# Fitting a minibinder to the helical face of a MazG-like protein

The surface this binder covers is mostly helical: a stretch of leucine, valine and isoleucine side chains, with a tyrosine near the middle and positively charged residues toward either end. It belongs to the target, an NTP pyrophosphohydrolase MazG-like domain-containing protein. The binder has 86 residues and meets it with its first two helices and the loop between them.

Target sequence: MRTWADERGIYESGDPKTQVIKLYEEVGELSRAILKKDDFEIKDAIGDAVVVLTNLAVLCNLPIEDCIEQAYNVIAKRQGKMVNGTFVKTESL

Starting binder: NNNSENEESARESRELMKALLSRMKDDLREVKESDADPKSKRIAAQLIKAANEIAVAVLVREHPENAPFAAEIRKRADRLVREALQ

Computed backbone of the complex, before any changes:
Amino acid sequence: MRTWADERGIYESGDPKTQVIKLYEEVGELSRAILKKDDFEIKDAIGDAVVVLTNLAVLCNLPIEDCIEQAYNVIAKRQGKMVNGTFVKTESL
Amino acid sequence: NNNSENEESARESRELMKALLSRMKDDLREVKESDADPKSKRIAAQLIKAANEIAVAVLVREHPENAPFAAEIRKRADRLVREALQ
């Protein structure tokens, strides 16, 4: 019974459009949990979002590590340096 | 017919990008209207933005011909994020 349900979950994870919809649902829940500072719901939503992101990476042949690195590099490019307590992008220096 | 199915799937991806942008707008409205502190609002908005970037990347990878459409979606998403944090 559980093995059959696990196999069904694997098949559902095979559709990128479905996983993208799930991602928006979980991120919406995460956003609301963060705004409420509800640590239990934050942990829950983060876990669910990671599952979806992992499935998406597999389905799209985009290793999750590369996706994380790309997002990190976007943030890091805006990082620049702190100047007098103010964030200044590298391009602005 | 593979060509017809591919064209339908590409159209479905464009419609999905529009639907997700509408959902993103609603979620960002909740961020803007929240009484939460500015740091929490920035975190929430950045997560919503990241979800959009990932979704668009996934959908464009499946249908690269949608890249110009996706570029417009990204411009609108960036505007929504900026407005939510004003």
């Amino acid at each position: 019974m559980r093995t059959w349900a696990d196999e069904r979950g694997i098949y559902e994870s095979g559709d990128p459009k479905t996983q993208v919809i799930k991602l928006y649902e979980e991120v919406g829940e995460l956003s609301r949990a963060i705004l409420k500072k509800d640590d239990f719901e934050i942990k829950d939503a983060i876990g669910d979002a990671v599952v979806v992101l992992t499935n998406l990476a597999v389905l799209c042949n985009l290793p999750i590590e590369d996706c994380i690195e790309q997002a990190y590099n976007v943030i890091a490019k805006r990082q620049g340096k702190m100047v007098n307590g103010t964030f200044v992008k590298t391009e602005s220096l | 017919n593979n060509n017809s199915e591919n064209e339908e799937s590409a159209r479905e991806s464009r419609e999905l990008m529009k639907a997700l942008l509408s959902r993103m707008k609603d979620d960002l409205r909740e961020v803007k209207e929240s009484d939460a502190d500015p740091k929490s609002k920035r975190i929430a908005a950045q997560l919503i933005k990241a979800a959009n970037e990932i979704a668009v990347a996934v959908l464009v990878r499946e249908h690269p011909e949608n890249a110009p459409f996706a570029a417009e979606i990204r411009k609108r998403a960036d505007r929504l994020v900026r407005e939510a944090l004003q």

Nobody has measured binding here; every structure and outcome is a computed prediction. Each candidate mutates the running best, initially the starting binder, and is compared with it. All mutations are in the binder.

## Helix 2 and the loop before it

Q: Is predicted binding impaired by mutating Ala44 to Tyr?

A: Yes, severely. Ala44, on helix 2, rests its methyl group against the target's Ser31 and Leu35. With tyrosine there, the binder cannot be placed with confidence, which suggests that the site has no room for a large ring. Alanine stays.

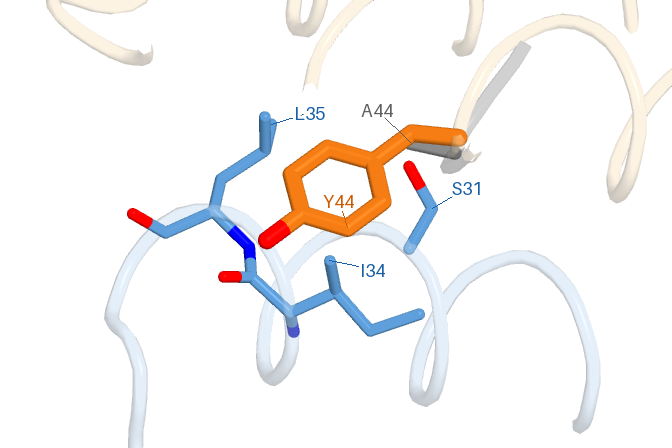
Ala44 to Tyr, overlaid on the earlier pose, with the old side chain gray, the new one orange, and target residues Ser31, Ile34 and Leu35 blue. These views use one predicted model apiece and draw its polar contacts as dashes; the description keeps to bonds found in a majority of the models.

Q: What's the likely effect of Ala44 to His?

A: Likely a large loss in binding. Histidine is smaller than tyrosine but still far bulkier than alanine, and again no reliable complex emerges. Both results point to a tight fit against target Ser31 and Leu35, and the starting binder remains the running best.

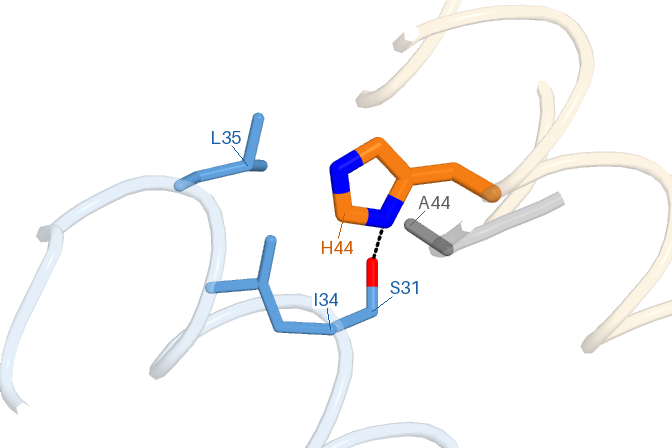
Ala44 to His beside target Ser31, Ile34 and Leu35.

Q: Can you tell me whether Ala51 to Ser with Ile54 to Val damages the interface?

A: Yes, predicted binding suffers, and the pair is dropped. Ala51 lies against target Leu23 and Val27, and Ile54 against target Leu23 and Leu53. The candidate's placement is uncertain. Adding a hydroxyl to this oily patch and trimming a hydrophobic side chain could each be costly, but their effects cannot be separated.

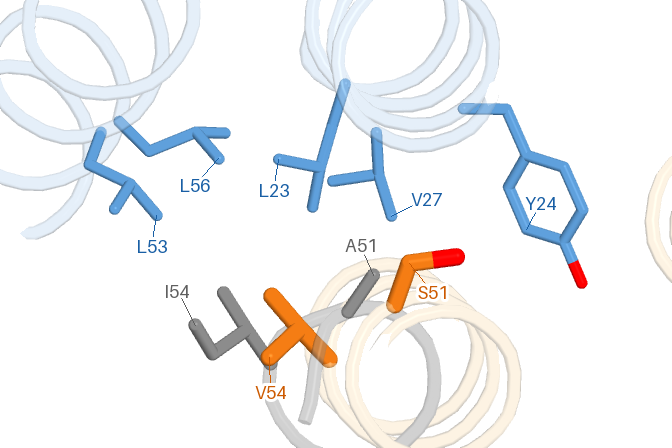
Ala51 to Ser and Ile54 to Val among target Leu23, Tyr24, Val27, Leu53 and Leu56.

Q: Would Ala36 to Gly, Ile43 to Lys, Val58 to Lys and Glu62 to Met tighten or loosen the grip on the target?

A: Loosen it greatly, the prediction says, so none is kept. In the running best, the loop's Ala36 touches target Leu35, Ile43 meets target Ile34, Val58 meets target Val20 and Leu56, and Glu62 leans on target Pro16. The candidate has no dependable pose. Burying two charged lysines against hydrophobic partners is a plausible cause, though any of the four mutations may contribute.

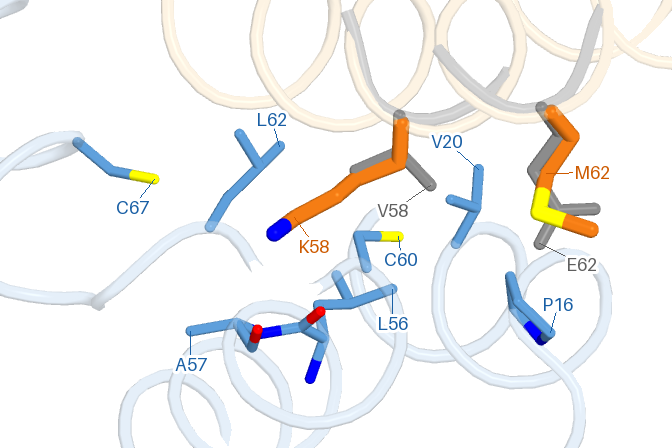
Val58 to Lys and Glu62 to Met, overlaid on the earlier pose, near target Pro16, Val20, Leu56 and Cys60.

## The middle of the interface

Q: Is the Ala19 to Met candidate better, worse or the same as the running best for binding?

A: Better, as modelled. Ala19, on helix 1, makes no consistent contact with the target, whereas the longer, flexible methionine just grazes target Ile21. It may extend the hydrophobic surface, although so light a touch hardly explains the whole gain. Met19 is carried forward.

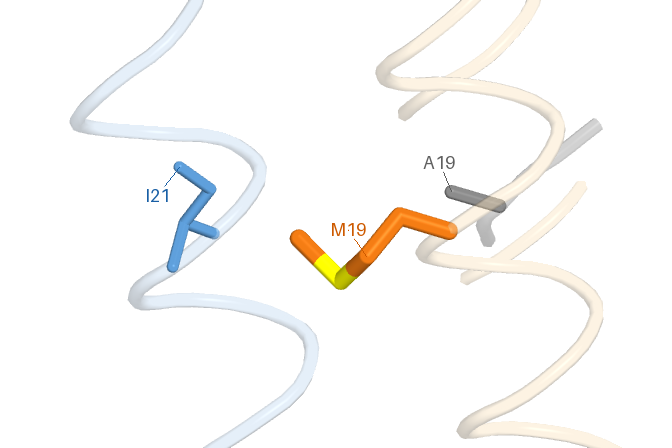
Ala19 to Met near target Ile21.

Q: Is binding diminished in the candidate with Ile43 to Val and Ala51 to Ile?

A: Yes, computed binding is sharply diminished, and both are discarded. Ile43 normally contacts target Ile34, while Ala51 sits among target Leu23, Tyr24 and Val27. No trustworthy arrangement is found for the candidate. A branched isoleucine may overfill the space at position 51, but the shortening at position 43 could matter too.

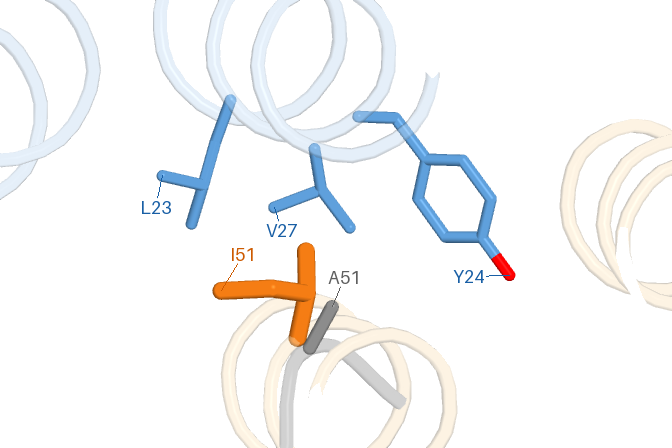
Ala51 to Ile with target Leu23, Tyr24 and Val27.

Q: Is binding impaired by Ile48 to Leu?

A: Not at all; it's predicted to be enhanced. Ile48, on helix 2, contacts target Ser31, and leucine keeps that contact while also reaching target Val27. The two side chains are the same size, but leucine branches one carbon farther from the backbone, which seems to suit this surface. Leu48 joins the running best.

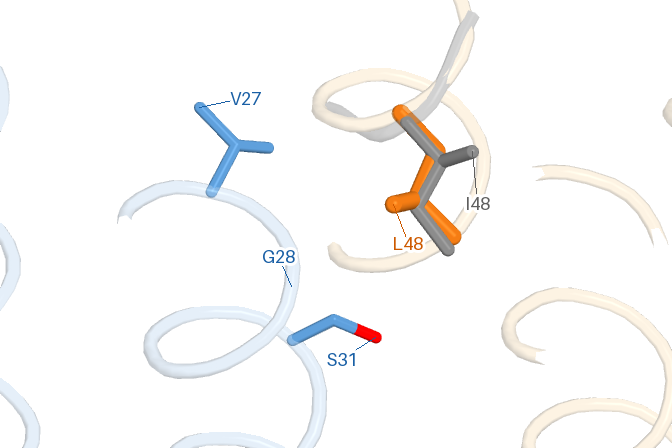
Ile48 to Leu beside target Val27, Gly28 and Ser31.

Q: What's the likely effect of Leu16 to Ile together with Asp26 to Thr?

A: A gain in predicted binding, and both helix 1 mutations are kept. Ile16 touches target Lys17 and Ile21 just as leucine does, and position 26 has no lasting target contact in either form. The differences lie elsewhere: Met19 settles onto target Ile21, and the binder's Asp27 and Met24 backbone form hydrogen bonds to target Tyr24, while Val58 leaves target Pro16. Helix 1 may be seated a little differently, through either mutation or both.

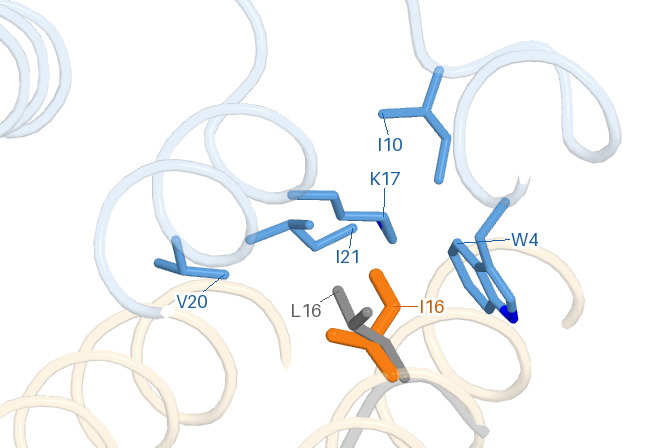
Leu16 to Ile, with the old binder overlaid on the new pose, among target Trp4, Ile10, Lys17, Val20 and Ile21.

## The charged edges

Q: Can you tell me whether Ser9 to Tyr, Ile43 to Leu, Leu59 to Gln and Glu62 to Tyr damage the interface?

A: Yes, binding is expected to suffer badly, so the running best stands. Leu43 still meets target Ile34, and most of the change centers on target Lys17. That lysine loses its hydrogen bond from Ser9, its salt bridge with Glu62 and its packing against binder Glu12 and Ile16. Gln59 hydrogen-bonds to its backbone but gives up target Val20, and Asp27 loses its bond to target Tyr24. New contacts with the lysine from binder Val58, Tyr62 and His63 apparently fail to compensate.

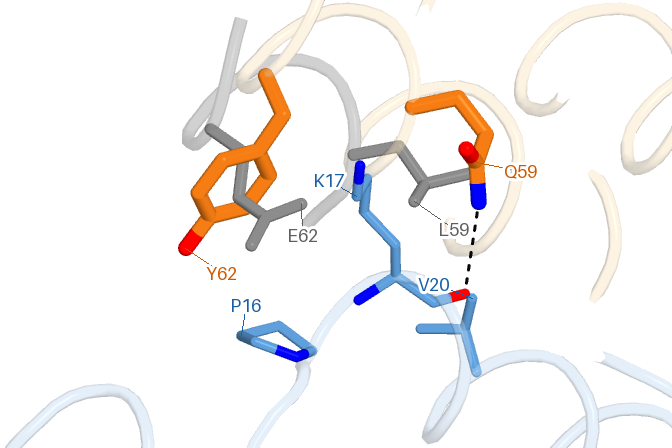
Glu62 to Tyr and Leu59 to Gln near target Pro16, Lys17 and Val20.

Q: Would Glu30 to Lys and Lys41 to Leu tighten or loosen the grip?

A: Loosen it considerably in the model, and neither is retained. Glu30, on helix 1, lies against target Arg32, a contact that lysine loses, perhaps because the two positive charges repel. Position 41, on helix 2, only brushes target Leu35 with either side chain. Binder Ser34 also parts from that leucine, and Arg61 loses its hydrogen bond to the backbone of target Cys60. The charge reversal is the likelier cause, though it is not tested alone.

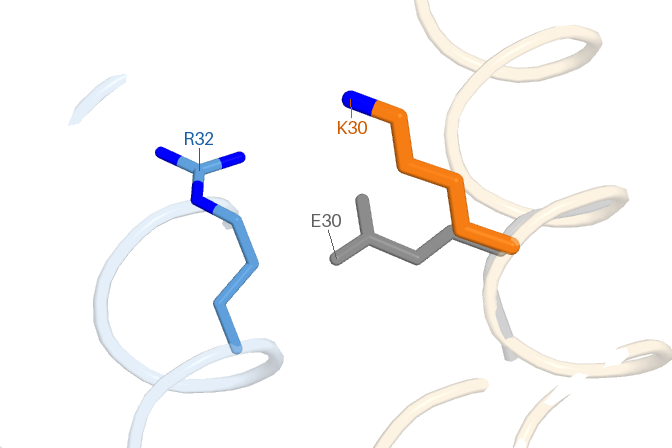
Glu30 to Lys beside target Arg32.

Q: Is the candidate with Ser4 to Glu, Ser9 to Gln, Glu12 to Leu and Arg23 to Glu better, worse or the same as the running best?

A: Worse in predicted binding, so it is set aside. Position 4 makes no steady contact either way, and Gln9 preserves the hydrogen bond to target Lys17. Leu12 adds target Arg8 and Ile10 to its contact with that lysine, and Glu23 meets target Met1 and Tyr24, where arginine only skims the tyrosine. Other helix 1 residues gain packing too. However, Asp27's hydrogen bond and Leu48's packing with target Tyr24 disappear, as does Glu62's salt bridge, and these losses may outweigh the additions.

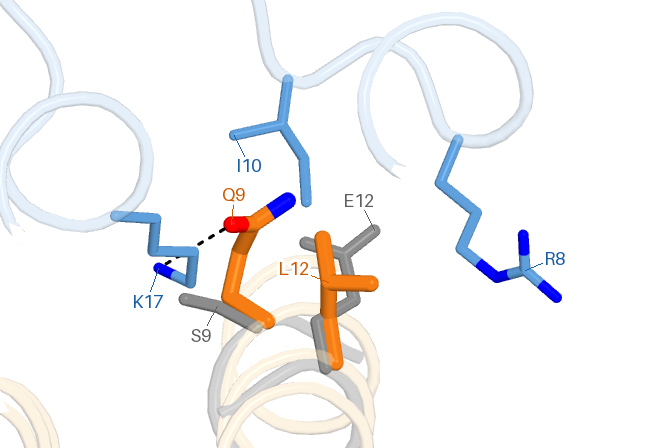
Glu12 to Leu and Ser9 to Gln with target Arg8, Ile10 and Lys17.

## Around the target's Lys17 and Tyr24

Q: Is binding diminished with Glu12 to Lys, Ser34 to Lys, Leu47 to Phe and Leu59 to Phe?

A: Yes, modelled binding is diminished, and the running best is unchanged. Lys12 loses contact with target Lys17, as like charges might. Lys34 and Phe59 keep their predecessors' partners, and Phe47 reaches target Ile34 as well as Leu30. Meanwhile, target Tyr24 trades its hydrogen bonds with binder Met24 and Asp27 for one with Asn52 and packing against Ala55, possibly a poor exchange.

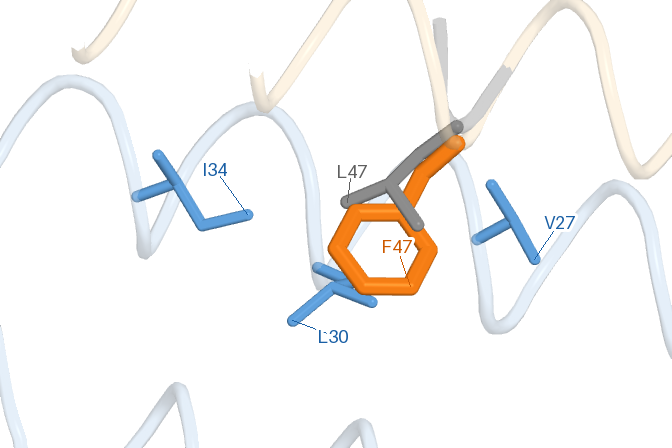
Leu47 to Phe among target Val27, Leu30 and Ile34.

Q: Is binding impaired by Ser13 to Asp, Ile16 to Leu, Leu48 to Ile and Glu53 to Asp?

A: Yes, heavily impaired in the prediction, and all four are dropped. Asp13 and Glu12 both gain salt bridges to target Lys17, Leu16 still touches target Lys17 and Ile21, and position 53 has no regular partner. But Ile48 and binder Met24 lose hold of target Tyr24, which bonds to Asn52 instead. Two of these mutations undo earlier accepted ones, and new salt bridges seem unable to make up for the altered fit around the tyrosine.

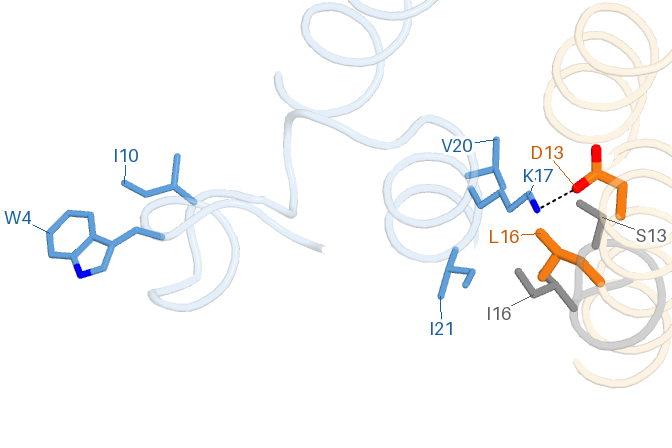
Ile16 to Leu and Ser13 to Asp near target Trp4, Ile10, Lys17, Val20 and Ile21.

Q: What's the likely effect of Ser9 to Gln, Glu12 to Leu, Asn52 to Ile and Asp78 to Ser?

A: A gain in computed binding, making this the running best. Gln9 keeps the hydrogen bond to target Lys17, and Leu12 touches target Ile10 in addition to that lysine. Asn52 has no stable contact in the preceding best, whereas isoleucine lays a hydrophobic side chain against target Tyr24. Position 78, on helix 3, makes no steady contact before or after.

The same Gln9 and Leu12 appear in an earlier losing candidate, so their companions matter. Adding Ile52 and retaining Arg23 are both plausible reasons for the difference, but neither is isolated.

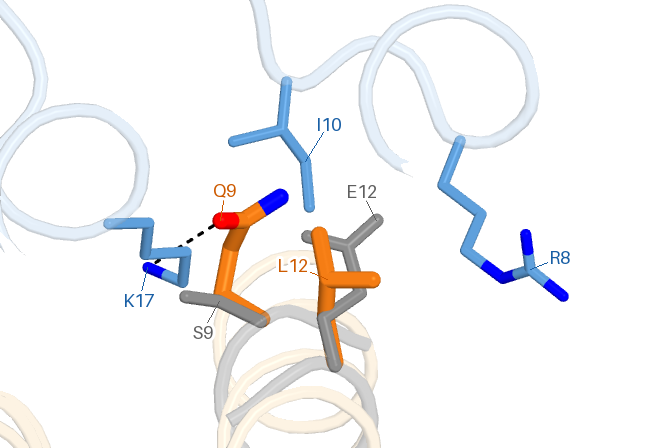
Glu12 to Leu and Ser9 to Gln beside target Arg8, Ile10 and Lys17.

Q: Can you tell me whether Leu20 to Phe, Arg23 to Leu, Ile43 to Gly and Ala55 to Phe damage the interface?

A: Yes, predicted binding suffers greatly, and none is adopted. Beforehand, Leu20 contacts target Met1 and Tyr24, Arg23 target Met1, Ile43 target Ile34, and Ala55 target Val20. Afterward, the binder's position is too uncertain to read. Two new rings may crowd the interface, while glycine removes a packing side chain and tends to destabilize helices.

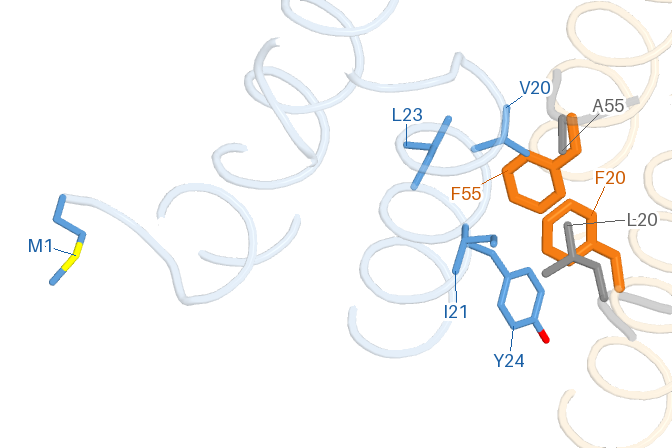
Leu20 to Phe and Ala55 to Phe among target Met1, Val20, Ile21, Leu23 and Tyr24.

Q: Would Leu59 to Met tighten or loosen the grip?

A: Likely neither; predicted binding is about the same. Leu59, on helix 2, rests on target Lys17 and Val20, while methionine only grazes the valine. The lysine also loses Leu12's packing and Glu62's salt bridge, so the contacts alone don't explain the even result. Leucine stays.

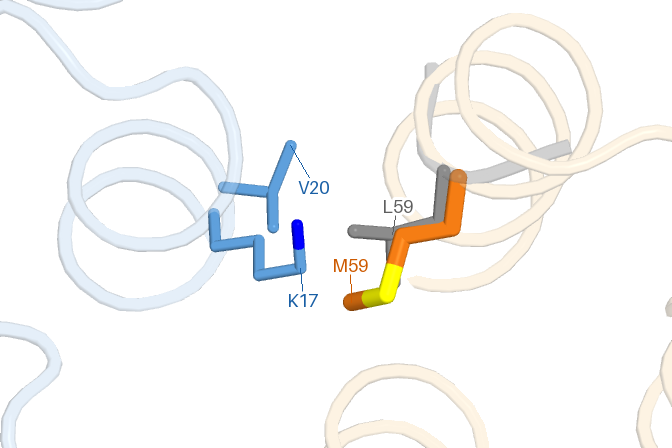
Leu59 to Met near target Lys17 and Val20.

## The whole interface

The best design overall carries Ser9 to Gln, Glu12 to Leu, Leu16 to Ile, Ala19 to Met, Asp26 to Thr, Ile48 to Leu, Asn52 to Ile and Asp78 to Ser. It is predicted to bind far better than the starting binder, with a confidently modelled interface.

Final binder: NNNSENEEQARLSREIMKMLLSRMKTDLREVKESDADPKSKRIAAQLLKAAIEIAVAVLVREHPENAPFAAEIRKRASRLVREALQ

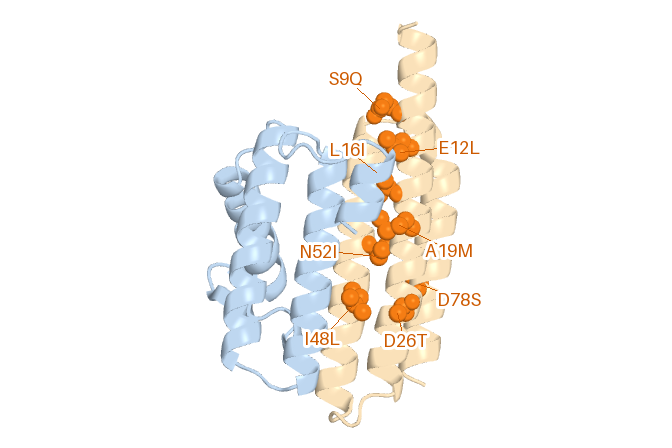
The final complex, with the target pale blue, the binder pale orange and the side chains that differ from the start as orange spheres.

The predictions favor a closely fitted hydrophobic stripe along binder helix 2. Ile43, Leu47, Leu48, Ile54, Val58 and Leu59 supply the bulk, with alanines at 44, 51 and 55 between them. The case for staying small is clearest at 44, since the other two change only in combinations. Position 48 prefers leucine to isoleucine, and 59 tolerates methionine. On helix 1, the favored design covers the target's Met1, Trp4, Ile10 and Ile21 with hydrophobic residues at 12, 16, 19 and 20, of which Met19 is shown to help on its own.

The models also favor surrounding target Tyr24, with packing from Leu48 and Ile52 and hydrogen bonds from Asp27 and the Met24 backbone. At the edges, polar and acidic residues meet the target's positive charges: Gln9 and Glu62 at Lys17, Asp27 and Glu30 at Arg32, and Asp37 and Ser40 at Lys37.

The predictions argue most directly against rings at position 44. Less directly, through combined mutations, they argue against lysines in the hydrophobic stripe or facing the target's positive residues, and against gaining contacts elsewhere at the expense of those around target Tyr24.